Student: Which surface does this minibinder cover on its target, a DUF1795 domain-containing protein?

Target: MTYRINEFQFQLPAGELQDATINILKFPELGTSLIVSRSLLAEGETLHSNFNDQLQRLEKQVQDLRYQPGVDVRLGAAQEVEGIELRSQFNKGNDKVFQYQLALVLPGTRKMLALSYVKADKLGDAEAAHWSTIKSSLVFDVLQ

Starting binder: SKRRRELRQLINQIVTALGIDYDMELGDEDENGEMDLEIEVELNGVTDEFEVRGTPDQIIAALQEFLSEFREKAQQ

This is the structural model for those sequences.
């Protein structure tokens, strides 16, 4: 099985793989970051219940959490993947966080991915355009 | 310093994006551009602590490794 990153690819050794990578991309011009993480839904847990649980945890951990209700969305070239999108803001100590979040589950699996596009200042039109480009360009070549 | 503030903001962004509750302390930048990071983390009832000294890039690289291992541990 081939494992690919931007700079190179290689053949994975035989055996089970748990991919625990976290992607962190910085966009210096706008002062934003994109963080991508991977996790597994627990048995009996749904995308929506996990999403709601994460919001409840966040509310207890931060100050002044504000968010719009989560919106169901479809992703991928054929809109084959369901997700939940959220725009939120909060304070953690003296740090401000403004973010777009997307959580999705790969069809037929419990594999969850979370994308967070974050800034330490208000999200304006340029940030919204970045986020729209990221969302609308998702392609799911290998569903794992 | 500006570098210290930016690093603190980035760590906050990363750790909260991962759904991890945390408390951190980031020391002042020294003459070599190095800082001390101390962070305590909690997820799903699992807690851990991490310390590292280095430049911002070194701290983020070490933090990434730690967070990846911690998240796997906390999801079991």
């Amino acid at each position: 099985m081939t494992y690919r990153i931007n700079e190179f690819q290689f053949q994975l050794p035989a055996g089970e793989l748990q991919d625990a990578t976290i992607n962190i991309l910085k966009f210096p011009e706008l002062g934003t970051s994109l963080i991508v993480s991977r996790s597994l839904l627990a048995e009996g847990e749904t995308l929506h219940s996990n999403f709601n649980d994460q919001l409840q945890r966040l509310e207890k951990q931060v100050q002044d959490l504000r968010y719009q209700p989560g919106v169901d969305v479809r992703l991928g070239a054929a809109q084959e993947v369901e997700g939940i999108e959220l725009r939120s803001q909060f304070n953690k100590g003296n740090d401000k966080v403004f973010q777009y979040q997307l959580a999705l589950v790969l069809p037929g699996t419990r594999k969850m991915l979370a994308l967070s596009y974050v800034k330490a200042d208000k999200l304006g039109d340029a940030e919204a355009a970045h986020w729209s480009t990221i969302k609308s360009s998702l392609v799911f070549d290998v569903l794992q | 310093s500006k570098r210290r503030r930016e690093l603190r903001q980035l760590i906050n962004q990363i750790v909260t994006a991962l759904g991890i509750d945390y408390d951190m302390e980031l020391g002042d930048e020294d003459e070599n551009g190095e800082m001390d990071l101390e962070i305590e983390v909690e997820l799903n009832g699992v807690t851990d602590e991490f310390e590292v000294r280095g430049t911002p890039d070194q701290i983020i690289a070490a933090l990434q490794e730690f967070l990846s291992e911690f998240r796997e541990k906390a999801q079991q």

Tutor: Mostly a face of target strands, including Ile24, Ile35 and Phe90, with neighbouring loops and a helix. All the structures and binding outcomes here are computed, and none is measured.

Student: With R71D, is binding tightened or loosened?

Tutor: Loosened, the predictions say. Binder Arg71, in the second helix, hydrogen-bonds to the backbone of target Arg38. The short, acidic aspartate finds no lasting partner. The starting design remains the incumbent, our best so far.

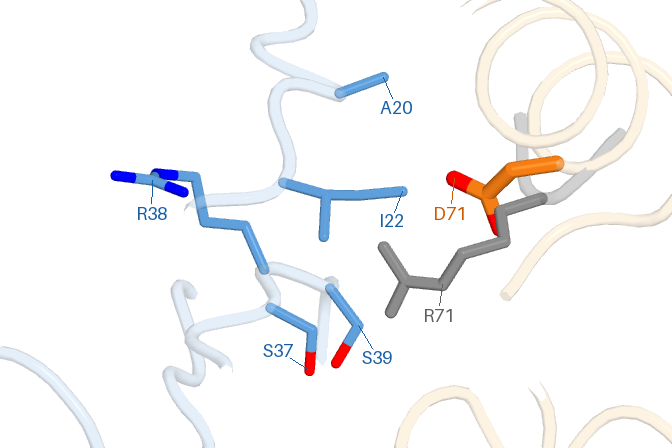
R71D, old side chain gray and new orange, with target Ala20, Ile22 and Arg38 in blue. Dashes in these pictures mark polar contacts in a single prediction; the text follows the consensus of the predictions, so the two can differ.

Student: How would you categorise L10F with E72N?

Tutor: As affinity-enhancing in the model, so this mutant becomes the incumbent. In the binder's first helix, Phe10 touches target Ile24 and Lys26, where leucine reached only Lys26. In the second, Asn72 keeps glutamate's contact with target Ala20 and adds a hydrogen bond to Gln18. Either replacement could be responsible.

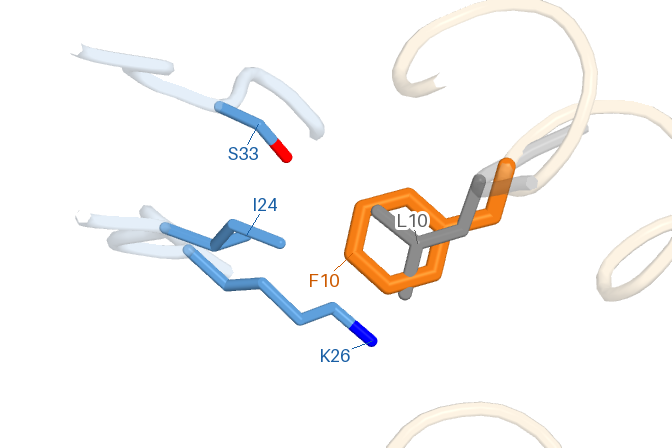
L10F beside target Ile24, Lys26 and Ser33.

Student: Is the reversal F10L neutral by itself?

Tutor: No, it's predicted to be detrimental. Leucine keeps target Lys26 but gives up Ile24, suggesting that the ring's extra hydrophobic contact is useful. Binder Phe10 stays.

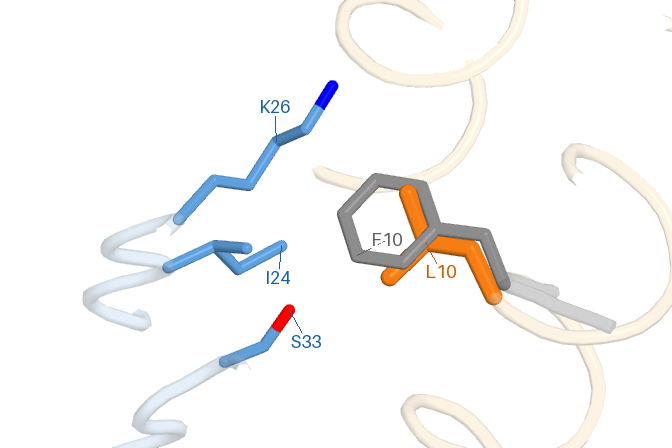
F10L beside target Ile24, Lys26 and Ser33.

Student: What happens to affinity with T16S and G19S?

Tutor: Predicted affinity holds about steady, so neither is kept. Binder Ser16 rests on target Phe90, as threonine did. In the binder's loop, Ser19 hydrogen-bonds to target Gln54 and Arg57, which glycine only brushed. These bonds bring no evident net benefit.

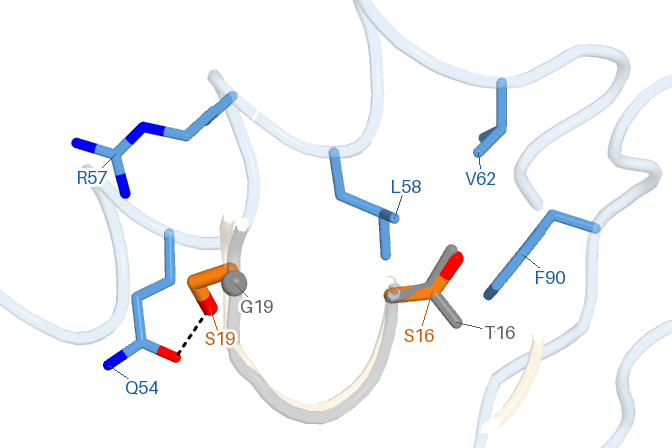
G19S and T16S with target Gln54, Arg57 and Phe90.

Student: Do D21Q and L43Y together tighten or loosen binding?

Tutor: They loosen it greatly, by prediction. In the incumbent, loop residue Asp21 forms a salt bridge with target Arg57 and touches Gln61, while strand residue Leu43 grazes Arg57. The mutant cannot be placed reliably, so lost charge and added bulk are only possible causes.

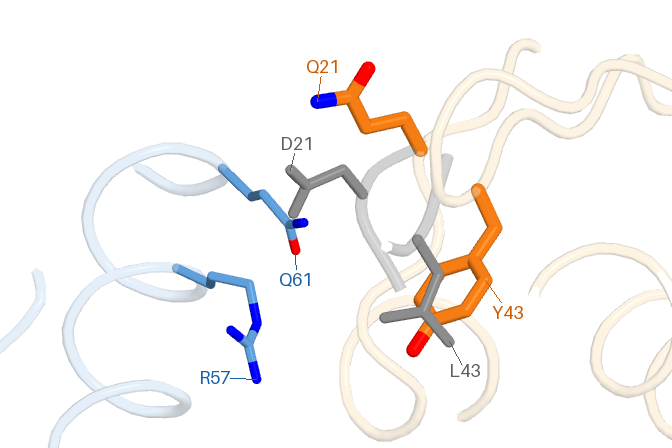
D21Q and L43Y with target Arg57 and Gln61.

Student: Is R71E affinity-enhancing, affinity-reducing or affinity-neutral?

Tutor: Strongly affinity-reducing, as modelled. Glutamate cannot donate arginine's hydrogen bond to the target's Arg38 backbone, and scarcely reaches Ile22. Binder Asn72 and Gln75 also lose their packing against target Ala20 and Ser39, respectively.

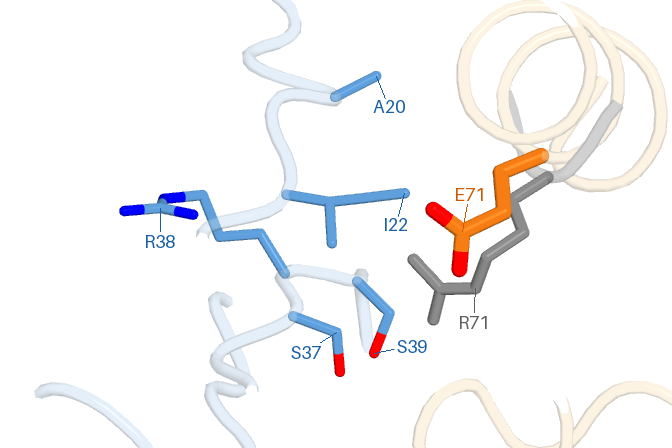
R71E near target Ile22, Arg38 and Ser39.

Student: Is L18R neutral as far as binding goes?

Tutor: No, it's predicted to be severely detrimental. Binder Leu18, in the first helix, lies against target Ile22. No dependable bound arrangement emerges with arginine, plausibly because a charge suits this hydrophobic spot poorly.

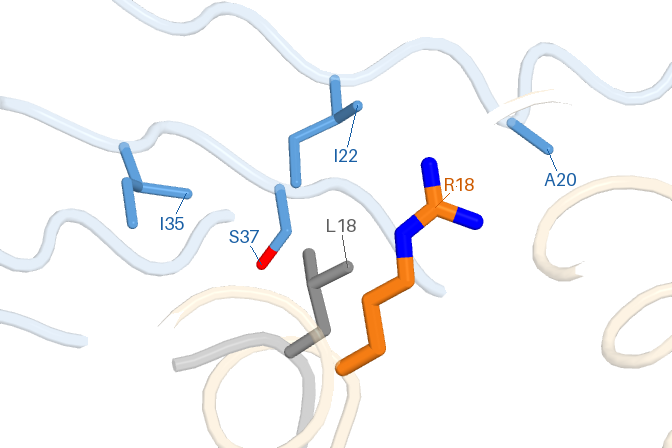
L18R among target Ile22, Ile35 and Ser37.

Student: What does L67Y do to affinity?

Tutor: Computed affinity falls. Tyrosine, in the binder's second helix, settles against target Ile22, which leucine hardly reached. But binder Ser68 loses its hydrogen bond to target Ala20, and binder Asn72 its packing there. The larger ring may displace its neighbours.

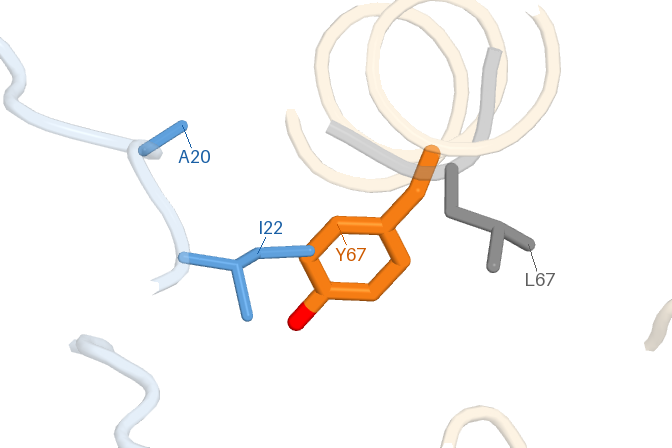
L67Y beside target Ala20 and Ile22.

Student: With Q9R and Q75N, is binding tighter or looser?

Tutor: Looser, by the look of the prediction. Binder Arg9 adds a salt bridge to target Asp95, which glutamine simply touched, while shortening binder Gln75 nearly removes its contact with target Ser39. The cost can't be assigned to either alone.

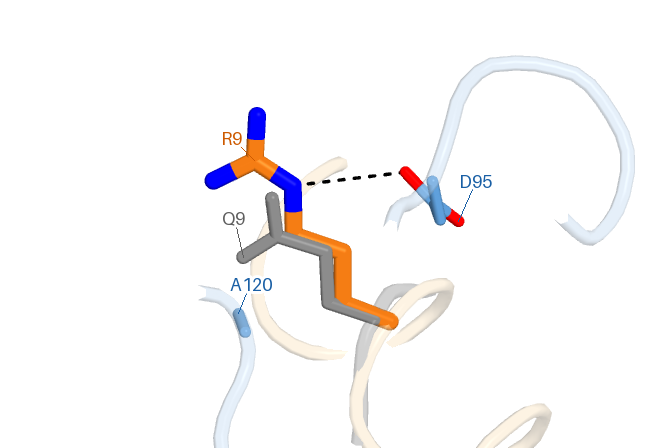
Q9R with target Asp95 and Ala120.

Student: Which category does R71L belong in?

Tutor: Affinity-reducing, as computed. Leucine leans on target Ile22 but forfeits the bond to the Arg38 backbone. Hydrophobic contact seems an inadequate substitute for arginine's reach and hydrogen bonding.

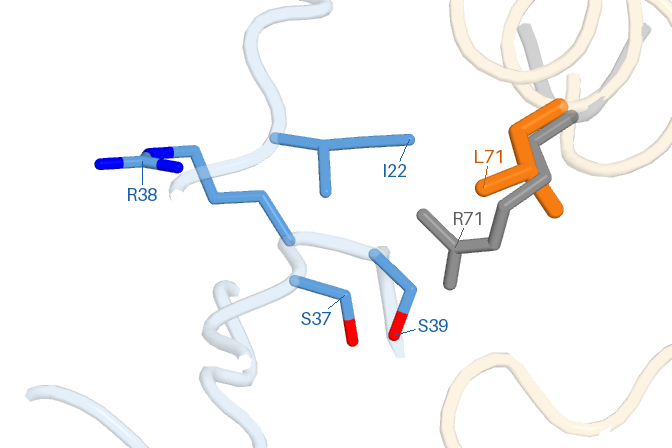
R71L near target Ile22 and Arg38.

Student: Is I14G a neutral change?

Tutor: No, the model finds it highly detrimental. Binder Ile14, in the first helix, nestles against target Ile24 and Ile35, whereas glycine just skims Ile35. That probably leaves a hydrophobic gap, and glycine may also destabilise the helix.

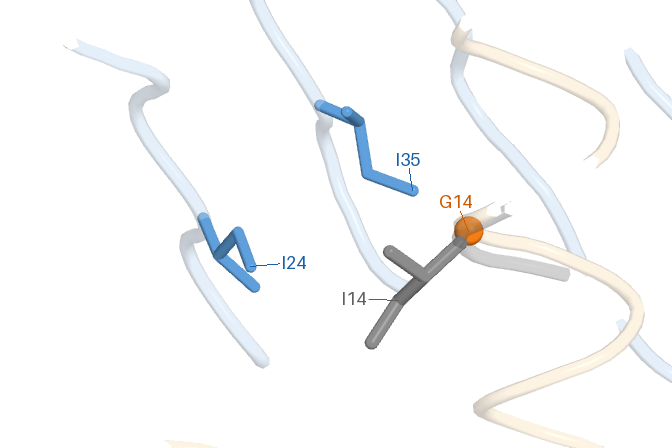
I14G against target Ile24 and Ile35.

Student: What happens to affinity when G19N is introduced?

Tutor: Predicted affinity rises, making this mutant the incumbent. Where glycine made little contact, binder Asn19 lies against the target helix, hydrogen-bonding to Arg57 and the backbone of Gln54. Its amide can both donate and accept, which probably suits this polar patch.

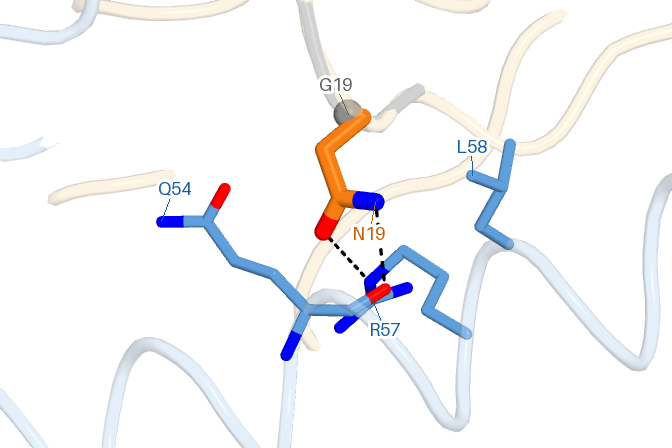
G19N beside target Gln54, Arg57 and Leu58.

Student: Does L18Y tighten or loosen binding?

Tutor: It loosens predicted binding drastically. Leucine's fit against target Ile22 gives way to a complex too uncertain to interpret. Since arginine fares similarly, this site seems to need a compact, nonpolar side chain.

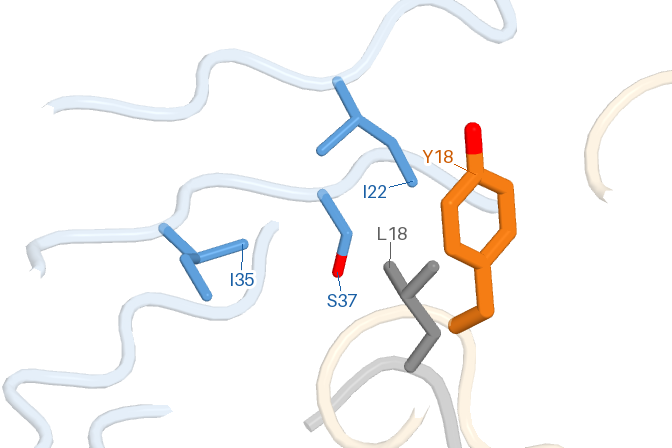
L18Y among target Ile22, Ile35 and Ser37.

Student: How do you categorise D21P with N72A?

Tutor: Affinity-enhancing, by prediction, and both enter the incumbent. Binder Pro21 contacts target Arg57 and Gln61, where aspartate by now touched only Arg57. Binder Ala72 gives up target Ala20 and bonds to Gln18 through backbone. Proline may stiffen the loop, but its contribution isn't isolated.

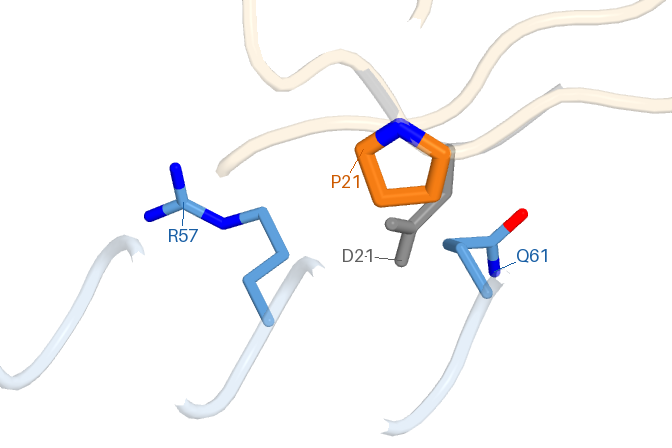
D21P beside target Arg57 and Gln61.

Student: Are Y22H and A72L together neutral?

Tutor: Yes, roughly neutral in the model, so the incumbent stands. In the binder's first strand, His22 keeps tyrosine's packing and backbone bond with target Lys92 but drops the bond to Gln61. Binder Leu72 trades a backbone bond for packing against target Gln18 and Ala20. The effects might be small or might cancel.

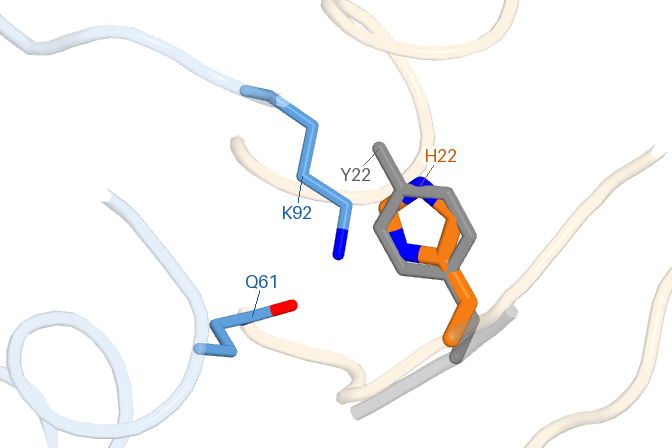
Y22H with target Gln61 and Lys92.

Student: What becomes of affinity with F10E?

Tutor: Computed affinity holds about steady, and binder Phe10 is retained. Glutamate exchanges the ring's packing on target Ile24 and Lys26 for a salt bridge with Lys26. Lysine offers both a hydrocarbon stem and a charged tip, so either chemistry apparently serves.

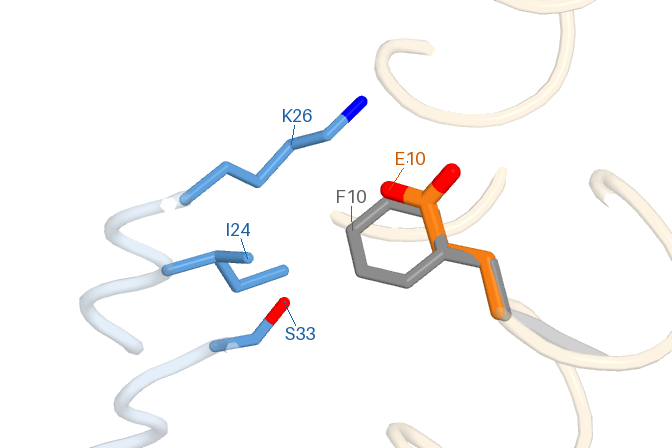
F10E beside target Ile24, Lys26 and Ser33.

Student: With Y22H and R71Q, is binding tightened or loosened?

Tutor: Loosened, as modelled. Binder His22 still touches target Lys92, but the backbone bonds to it and Gln61 disappear. Binder Gln71 loses the bond to target Arg38. The earlier replacements make position 71 the likelier cause, though this pair can't prove it.

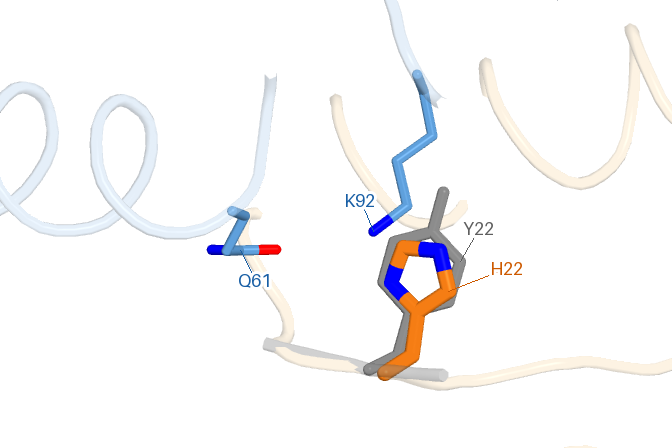
Y22H near target Gln61 and Lys92.

Student: And the category for N19G with R71L?

Tutor: Affinity-reducing, the predictions say. Binder Gly19 surrenders asparagine's hydrogen bonds to target Gln54 and Arg57, and binder Leu71 again swaps the bond to target Arg38 for contact with Ile22. Both losses agree with the single replacements.

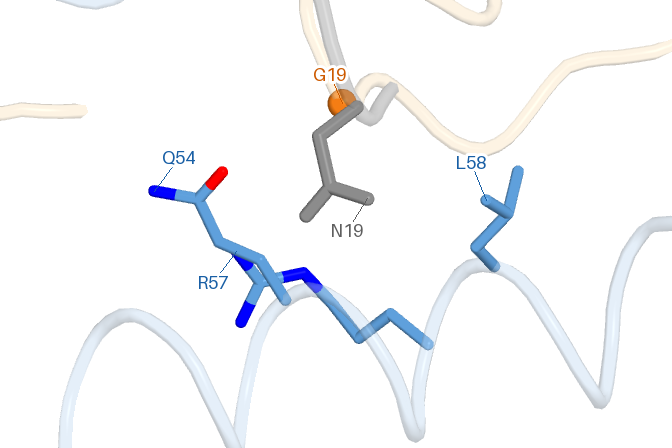
N19G beside target Gln54, Arg57 and Leu58.

Student: Which design is best overall?

Tutor: The incumbent carrying L10F, G19N, D21P and E72A, which is predicted to bind far better than the start.

Final binder: SKRRRELRQFINQIVTALNIPYDMELGDEDENGEMDLEIEVELNGVTDEFEVRGTPDQIIAALQEFLSEFRAKAQQ

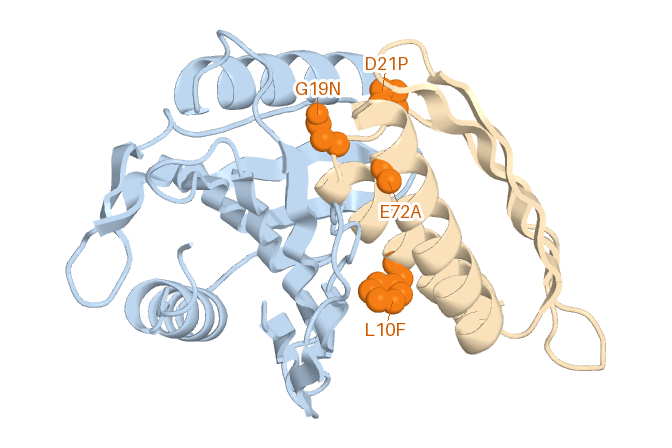
The final complex, target pale blue and binder pale orange, with side chains that differ from the start as orange spheres.

Student: So what does this target want from a binder?

Tutor: The predictions favor a hydrophobic centre, with binder Ile14 and Leu18 against target Ile22, Ile24 and Ile35. Around it, they favor binder Arg71 reaching the target's Arg38 backbone, and binder Asn19 bonding to target Gln54 and Arg57. Binder position 10 takes phenylalanine or glutamate beside target Lys26, while binder Pro21 and Ala72 are supported only as a pair.

They disfavor removing the binder's side chain at 14, putting charge or a large ring at 18, tyrosine at 67, and acidic or shorter neutral residues at 71. An added contact helps little if established ones are lost along the way.